# An antibody Fv against an Asgard hydrogenase maturation protease

The surface covered by this antibody runs from an exposed loop, along the strand that follows it, and onto neighbouring helices. It mixes polar and acidic side chains with hydrophobic patches, and belongs to a hydrogenase maturation protease from the Asgard group. All structures and binding effects described here are computed, not measured.

Target sequence: MKIAIIGLGNPIVGDDAVGIRVLDYIKENKILPYFVDIMVDVSLSGIGLVELFRGYDKVIIIDSMQSNQFEPGTVLRLNPDQFVSALHVSDYHNMDFFTAYEFGKEIYDDLPSNEQIVILGIEINYITVFSEQLSPEIKSKFNEIVNDVYQFIENEINQEKEIIRNVL

Starting Fv: VH: QVQLVQSGAEVKKPGASVKVSCKASGYTFIYHAIHWVRQAPGQGLEWMGWIKPKTGETNYTQMFQGRVTMTRDTSISTAYMEVSRLRSDDTAVYYCARIQTLVPIRKYDDVWGKGTTVTVSS VL: QSALTQPPSASGSPGQSVTISCTGTSSDDEIGNSVSWYQQHPGKAPKLMIYEVSNRPSGVPDRFSGSKSGNTASLTVSGLQAEDEADYYCSSIGRGLTIVFGGGTKLTVL

Modelled complex:
């Protein structure tokens, strides 16, 4: 069993980096199984990002989102199709990712299925601030967001173990 | 204490308009969509549309496109739904609700108003 | 928008289990994991009983359970009690975060 956790965002665009900041904190301060790979220095997009999924049984993407339907700092669980259909208006990365993933399935034989790709969207209020720092609003919620993301990751690992055991 | 408090019952004649209000309290109004759902006497639930209070963006079911207007006043945390050119088959209870269409990883619950009865009769 | 088909009625005796089905068209496959179940007593607003197929909100007893197989979602009420007599609606999330309700099922406790 092999799990990838990928943080996306622009590290110099304020709260757009929240996924990277949360995952960096988890990498440095939390215990995860040896079969979990954490990737926070990802500069790839489109098919290049999808190529990172190869050979993994599960992929968890941590990214910012702007749905305008939740308080900033809210963590939402999305499938790839929910991300595309629910958030079309807010995120360029979502359009490129979904198209690239569907195309990648025609090229590669070792991609995880749609059900094995999960997106944690962290609601943010504003993404056009040129800063290496998170906003005061997101900073004040940072520990909660980390706990929510880490607890989700642990639950997903445990569910994946249960699915494999019950199928075999 | 999350609440949605709706305006009182209305009696209208065919061809008139009705505007129902829905005042939110106990949460940050601008961050949560408000849905409108109606139920004619003895009938099922019928989704009408939503409004995002932060932006004013709306999405209406096709059946109500052109007859329904959803608005809000963020200064008083209030959503509004207006139906124009009323017909007798618009007689229904109209609910406002805070419904999550995407689910936070924490447990969550809906919040519904008590409903507003609109009767359309000559 | 896609239609959700529910039986118009269901019944059971106190203490028994009853299952209410909700079947979508092929277009519901796009959003099949966003199924919710609502309970409505006469004169009251709907109450959310199940979301995302099988999750219970806080305060909903565990005798209410949800499941899905293919294009059919199911609500099971075990240990049936007199107060479970109500109308039950399934719902799904469509394109643009729209909501479609099923036609409703009247549950009678015999």
């Amino acid at each position: 069993m092999k799990i990838a956790i990928i943080g996306l965002g622009n590290p110099i665009v304020g709260d757009d980096a929240v996924g990277i900041r949360v995952l960096d904190y988890i990498k440095e301060n939390k215990i995860l199984p040896y079969f979990v790979d954490i990737m926070v220095d990802v500069s790839l997009s489109g098919i290049g990002l999808v190529e990172l999924f190869r050979g993994y049984d599960k992929v968890i993407i941590i990214d910012s989102m702007q749905s305008n339907q939740f308080e900033p700092g809210t963590v939402l669980r999305l499938n790839p199709d929910q991300f595309v259909s629910a958030l079309h208006v807010s995120d360029y990365h979502n359009m490129d990712f979904f198209t690239a993933y569907e195309f990648g399935k025609e090229i590669y034989d070792d991609l995880p299925s749609n059900e094995q790709i999960v997106i944690l969207g962290i609601e943010i209020n504003y993404i056009t601030v040129f800063s290496e720092q998170l906003s005061p609003e997101i900073k004040s919620k940072f520990n909660e967001i980390v706990n929510d993301v880490y607890q989700f990751i642990e639950n997903e690992i445990n569910q994946e173990k249960e699915i494999i055991r019950n199928v075999l | 204490q999350v609440q949605l408090v709706q305006s009182g019952a209305e009696v209208k004649k065919p061809g008139a308009s009705v505007k129902v209000s829905c005042k939110a309290s106990g949460y940050t109004f601008i961050y949560h969509a408000i849905h409108w759902v109606r139920q004619a006497p003895g009938q099922g639930l019928e989704w009408m549309g939503w409004i995002k209070p932060k932006t004013g963006e709306t999405n209406y079911t096709q059946m109500f496109q052109g007859r329904v207007t959803m608005t809000r006043d963020t200064s008083i945390s209030t959503a509004y739904m207006e139906v124009s050119r009323l017909r007798s088959d618009d007689t229904a209870v109209y609910y406002c609700a805070r419904i999550q269409t995407l689910v936070p990883i924490r447990k969550y619950d809906d919040v519904w108003g008590k409903g507003t009865t609109v009767t359309v009769s000559s | 928008q896609s239609a959700l088909t529910q039986p118009p009625s269901a019944s059971g005796s106190p203490g028994q289990s009853v299952t209410i089905s909700c079947t979508g068209t092929s277009s519901d496959d796009e959003i099949g994991n966003s199924v919710s179940w609502y309970q409505q007593h006469p004169g009251k607003a709907p109450k959310l009983m199940i979301y995302e197929v099988s999750n219970r909100p806080s305060g909903v007893p565990d005798r209410f359970s949800g499941s899905k197989s293919g294009n059919t979602a199911s609500l099971t009420v075990s240990g049936l009690q007199a107060e479970d007599e109500a109308d039950y609606y399934c719902s799904s999330i469509g394109r643009g975060l729209t909501i479609v309700f099923g036609g409703g099922t009247k549950l009678t406790v015999l």

Antibody residues are labelled HC (heavy chain) or LC (light chain) and numbered sequentially along each chain, without an antibody numbering scheme. Unlabelled residues belong to the target. Each mutant is built on, and compared with, the incumbent, the best design up to that point.

## CDR-H1 and CDR-H2 on the Ser67–Pro72 loop

HC Y31Q replaces a tyrosine that lies against Phe70, Glu71 and Pro72 and shares a main-chain hydrogen bond with Phe70. The mutant scores below the starting design. Glutamine keeps the hydrogen bond but rests only on Glu71, probably because it lacks a broad, flat face to set against the phenylalanine and proline rings.

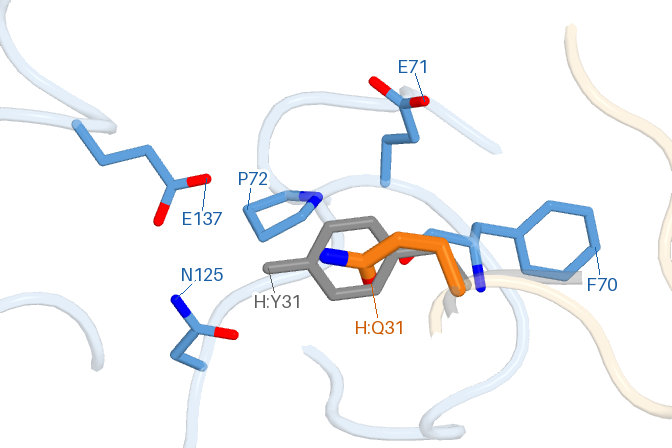
HC Y31Q beside Phe70, Glu71 and Pro72, with the old side chain in gray, the new one in orange and target residues in blue. These views use one predicted model apiece and draw its polar contacts as dashes; the text follows the consensus of the predictions, so the two can differ.

HC K52I removes a lysine that touches Gln69 and hydrogen-bonds to the Ser67 backbone. The result is a predicted gain, and becomes the incumbent. Isoleucine gives up the bond but fits against both Asn68 and Gln69. Even polar residues offer carbon surface, and covering it with a compact side chain may be worth more than a bond from a flexible lysine.

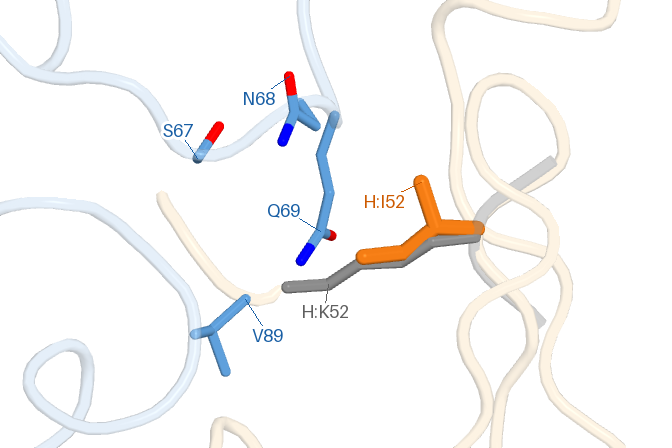
HC K52I with Ser67, Asn68 and Gln69.

HC I52V + LC L97I shortens that isoleucine and alters a leucine that contacts Ser85, Ala86 and Val89 and bonds to the Ser85 backbone. The pair is expected to hurt. Valine still reaches Asn68 and Gln69, whereas LC Ile97 has no lasting contact. Branching closer to the backbone may fit poorly there, although the two swaps cannot be separated.

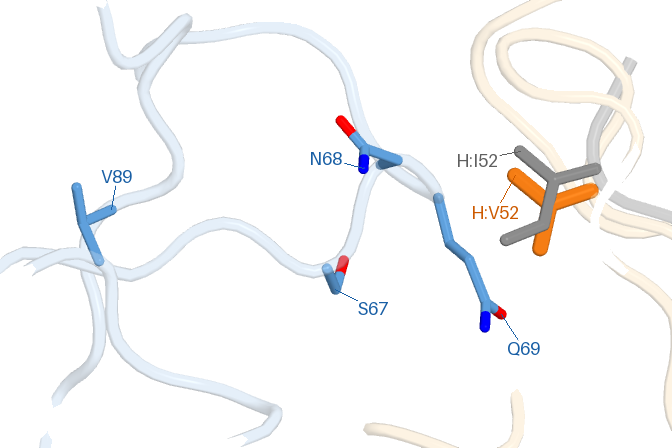
HC I52V with Asn68 and Gln69.

In HC K54Y + HC T55M + LC G94H, the lysine starts out hydrogen-bonded to Asn68 and Asn125, the threonine rests on Asn68, and the glycine grazes Ser85. This mutant is a poorer predicted binder. HC Tyr54 stays against Asn68 but makes neither bond, while the methionine and histidine only brush the target. The added bulk seems to offer little in return for the lost polar contacts.

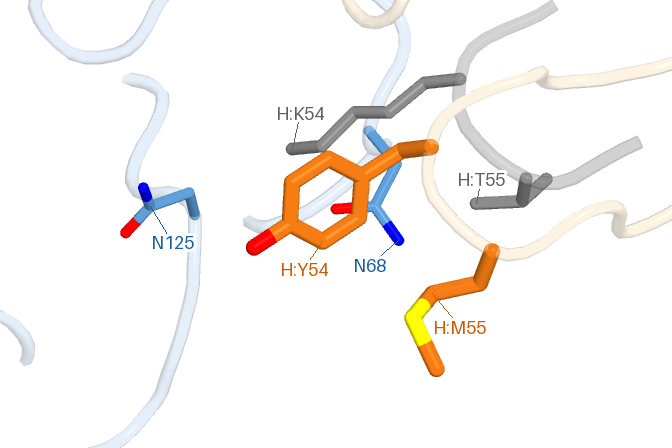
HC K54Y + HC T55M near Asn68 and Asn125.

HC Y31R puts a positive charge in place of the ring covering Phe70, Glu71 and Pro72. It scores far below the incumbent. Arginine retains the main-chain bond and touches Glu71 and Pro72, but no longer covers Phe70. Nearby, HC Thr28 gains a hydrogen bond to Glu71 and HC Thr55 leaves Asn68. Lost aromatic packing probably contributes, though the contacts do not explain the size of the drop.

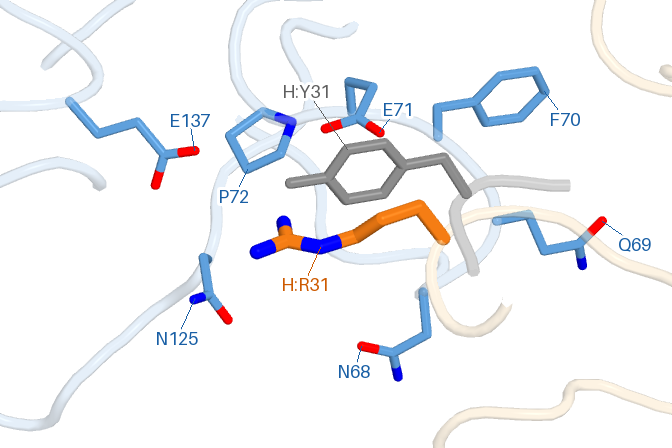
HC Y31R with Phe70, Glu71, Pro72 and Glu137.

## The loop, the Val75–Arg77 strand and the adjoining helices

HC A33S + LC G96N changes an alanine touching Gln69 and a glycine whose backbone bonds to that of Ser85. Predicted binding is essentially unchanged, so the incumbent stays. The serine hydrogen-bonds to Gln69, but LC Asn96 loses the link to Ser85 and HC Pro104 slips off Leu76. These changes may simply cancel.

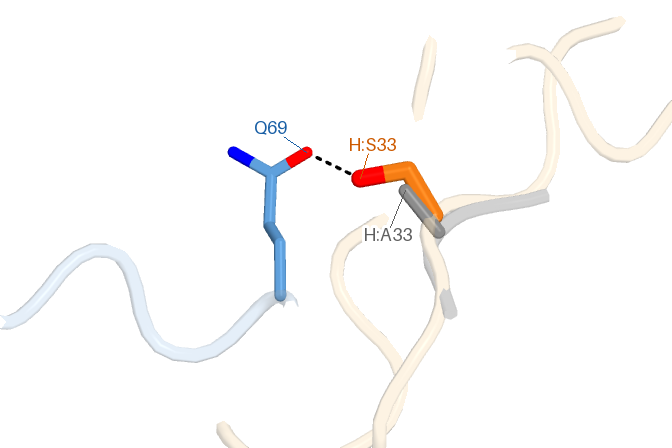
HC A33S next to Gln69.

HC A33S + HC I105L pairs the same swap beside Gln69 with one at an isoleucine that bonds to the Val75 backbone and nestles among Val75, Arg77, Asp148 and Phe152. The mutant scores level with the incumbent and is not kept. Leucine preserves those contacts and adds Leu120, the serine again bonds to Gln69, and HC Pro104 again loses Leu76. That loss may offset the new contacts.

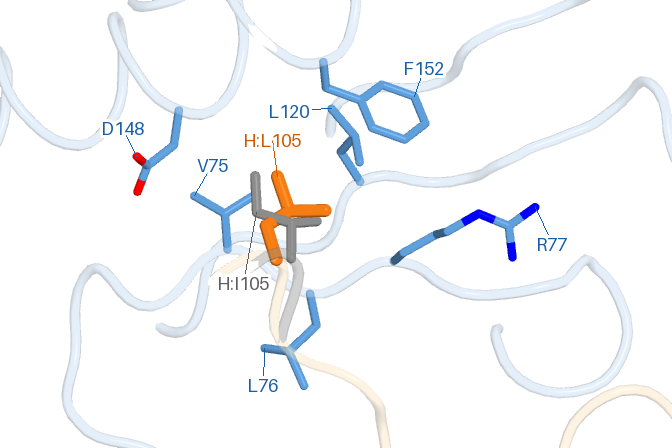
HC I105L among Val75, Arg77, Leu120, Asp148 and Phe152.

HC Y31T + HC A33G + LC N33D alters the tyrosine on Phe70–Pro72, the alanine on Gln69, and an asparagine with a backbone hydrogen bond to Asp81. The predicted loss is large. The antibody cannot be placed reliably on the target, so no new contacts can be assigned. Trimming two loop-facing side chains together may remove too much support.

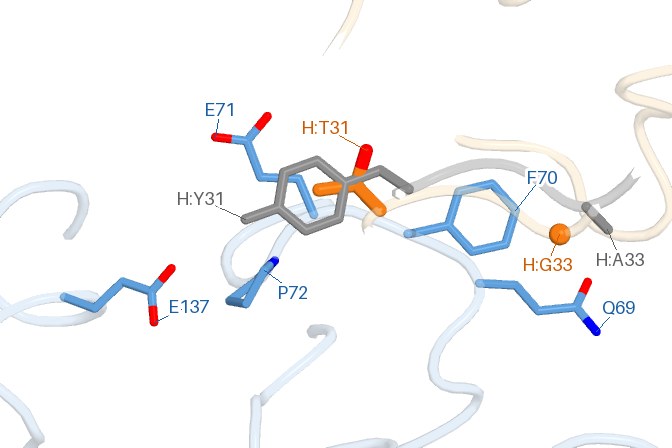
HC Y31T + HC A33G with Gln69, Phe70, Glu71 and Pro72.

HC T55I + HC I105L + LC N33D involves the threonine on Asn68, the isoleucine between Val75 and Phe152, and the asparagine bonded to Asp81. This mutant is expected to be a stronger binder, and all three swaps carry forward. HC Ile55 lies against Asn68, HC Leu105 extends to Leu120, and LC Asp33 hydrogen-bonds to Asn79. Fuller hydrophobic packing and the new polar partner are both plausible causes, but no swap is tested alone.

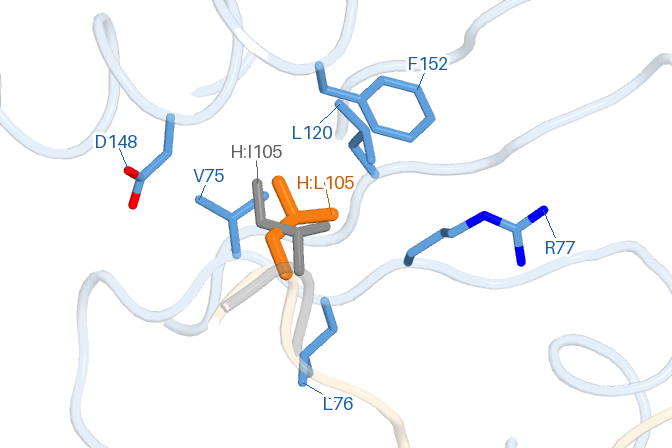
HC I105L with Val75, Leu120 and Phe152.

## The Phe70–Pro72 patch and surrounding contacts

HC Y31D + HC P104I + LC G96S replaces the tyrosine over this patch, a proline touching Phe70 and Leu76, and the glycine bonded to Ser85. The combination scores below the incumbent. HC Ile104 adds Thr74, but HC Asp31 keeps only the main-chain bond and Glu71 contact, and brings its negative charge close to Glu71 and Glu137. LC Ser96 disengages, HC Lys54 loses its bond to Asn68, and HC Leu105 loses Leu120. Repulsion and lost contacts probably outweigh the new packing.

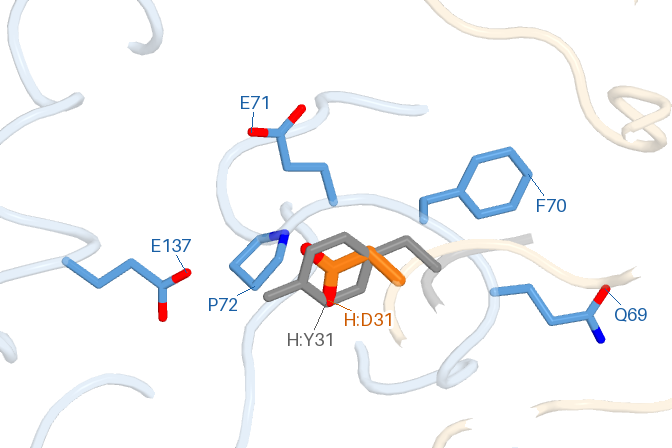
HC Y31D with Phe70, Glu71 and Glu137.

HC Y31R + HC I55N + LC S34G exchanges the same tyrosine, the isoleucine on Asn68, and a serine hydrogen-bonded to Gln82. It is expected to be a much weaker binder. Salt bridges form from HC Arg31 to Glu137 and from LC Glu52 to Arg77. However, neither the arginine nor HC Pro104 now covers Phe70, HC Asn55 scarcely reaches Asn68, and the LC bonds to Gln82 disappear. Exposed charge pairs apparently cannot make up for so much.

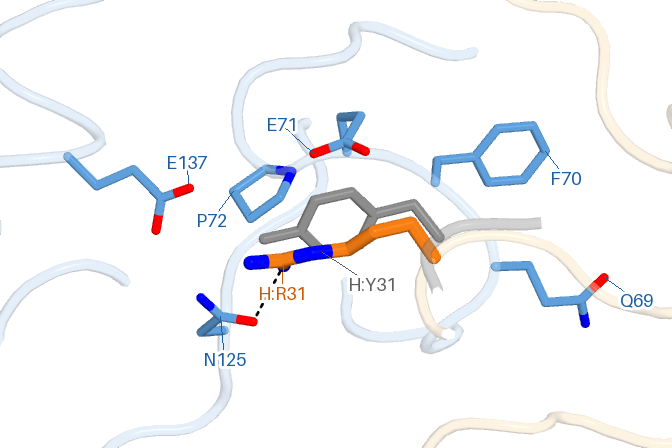
HC Y31R with Phe70, Pro72 and Glu137.

HC Y31N + HC K54G + HC I55L changes the tyrosine on Phe70–Pro72, the lysine bridging Asn68 and Asn125, and the isoleucine against Asn68. A large predicted loss follows. HC Asn31 gains a hydrogen bond to Glu71 but stops packing against Phe70 and Pro72. Leucine holds on to Asn68, while glycine contributes no stable contact. The loop's two ends probably suffer together.

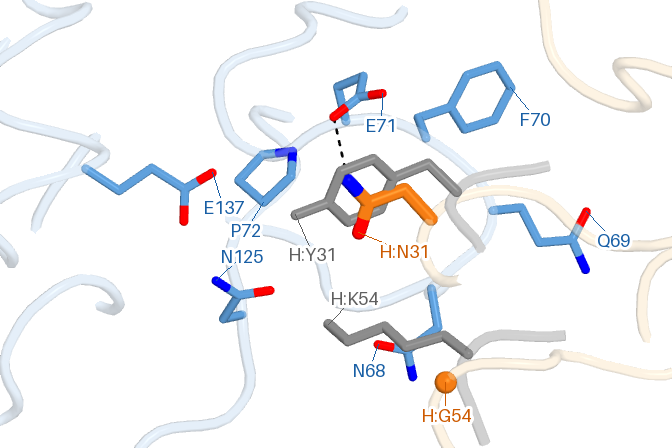
HC Y31N + HC K54G with Asn68, Phe70, Glu71 and Asn125.

HC Y31T, on its own, sets a small branched residue where the ring meets Phe70, Glu71 and Pro72. The swap is expected to hurt. Like glutamine, threonine keeps the main-chain bond and packs only against Glu71. That bond survives in every reliably modelled replacement, which points to the tyrosine side chain, particularly its cover of Phe70, as the feature that matters.

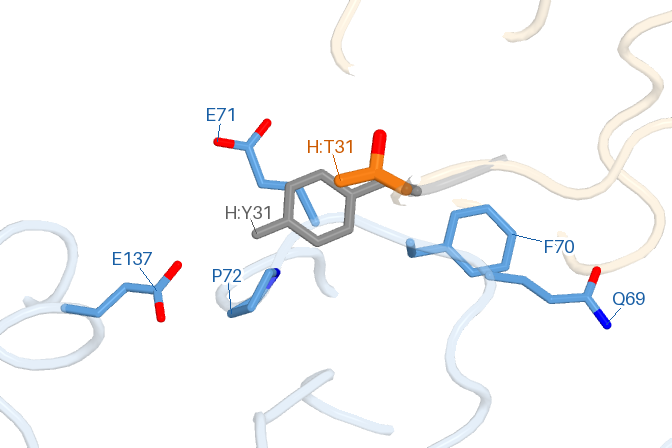
HC Y31T with Phe70, Glu71 and Pro72.

## CDR-H3 beside Phe70 and Arg77

HC Q100P + HC V103Y replaces a glutamine resting on Phe70 and a valine whose backbone bonds to that of Arg77. The mutant is a better predicted binder and becomes the incumbent. The proline has no persistent target contact, and the tyrosine keeps just the main-chain bond. LC Glu52 gains a salt bridge to Arg77, while HC Leu102 loses Leu76. Direct contacts explain little here, though the pair might favour the bound shape of CDR-H3.

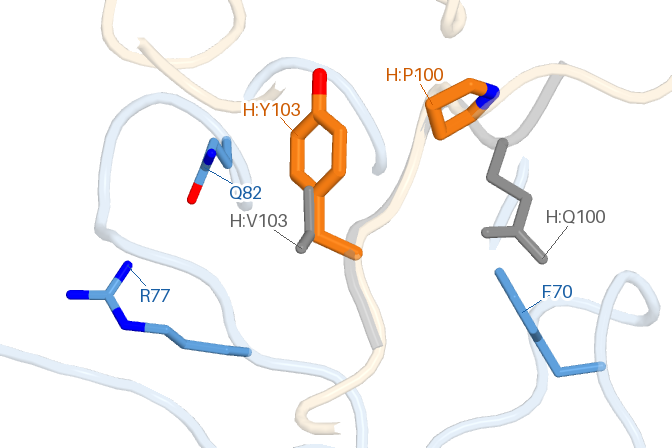
HC Q100P + HC V103Y with Phe70, Arg77 and Gln82.

## The complete interface

The best design overall carries HC K52I + T55I + Q100P + V103Y + I105L and LC N33D. It scores far above the starting Fv, and its interface is modelled with confidence.

Final Fv: VH: QVQLVQSGAEVKKPGASVKVSCKASGYTFIYHAIHWVRQAPGQGLEWMGWIIPKIGETNYTQMFQGRVTMTRDTSISTAYMEVSRLRSDDTAVYYCARIPTLYPLRKYDDVWGKGTTVTVSS VL: QSALTQPPSASGSPGQSVTISCTGTSSDDEIGDSVSWYQQHPGKAPKLMIYEVSNRPSGVPDRFSGSKSGNTASLTVSGLQAEDEADYYCSSIGRGLTIVFGGGTKLTVL

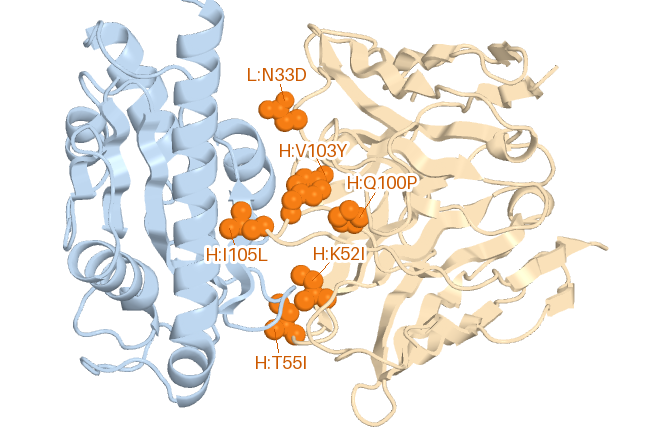
The final complex, with the target in pale blue, the antibody in pale orange and side chains that differ from the start as orange spheres.

On the target's loop, the predictions favour tyrosine at HC 31 to cover Phe70–Pro72, and isoleucine over lysine at HC 52 against Asn68 and Gln69. With less direct evidence, they favour isoleucine at HC 55 and a hydrogen-bond donor at HC 54 long enough to reach Asn68 and Asn125.

Along the strand, the favoured design makes main-chain bonds from HC Tyr103 to Arg77 and from HC Leu105 to Val75, with the leucine's hydrophobic side chain reaching Leu120 and Phe152. HC Leu102 and HC Pro104 flank Phe70, HC Pro100 may shape the loop, and HC Arg106 pairs with Asp148. The light chain supplies polar partners for Arg77, Asn79 and Gln82, while LC Gly96 and LC Leu97 hold Ser85.

The predictions argue most clearly against polar or charged replacements for HC Tyr31, even ones that add a hydrogen bond or salt bridge. Combined swaps also suggest avoiding the loss of HC Lys54, a side chain at LC 96, or isoleucine at LC 97.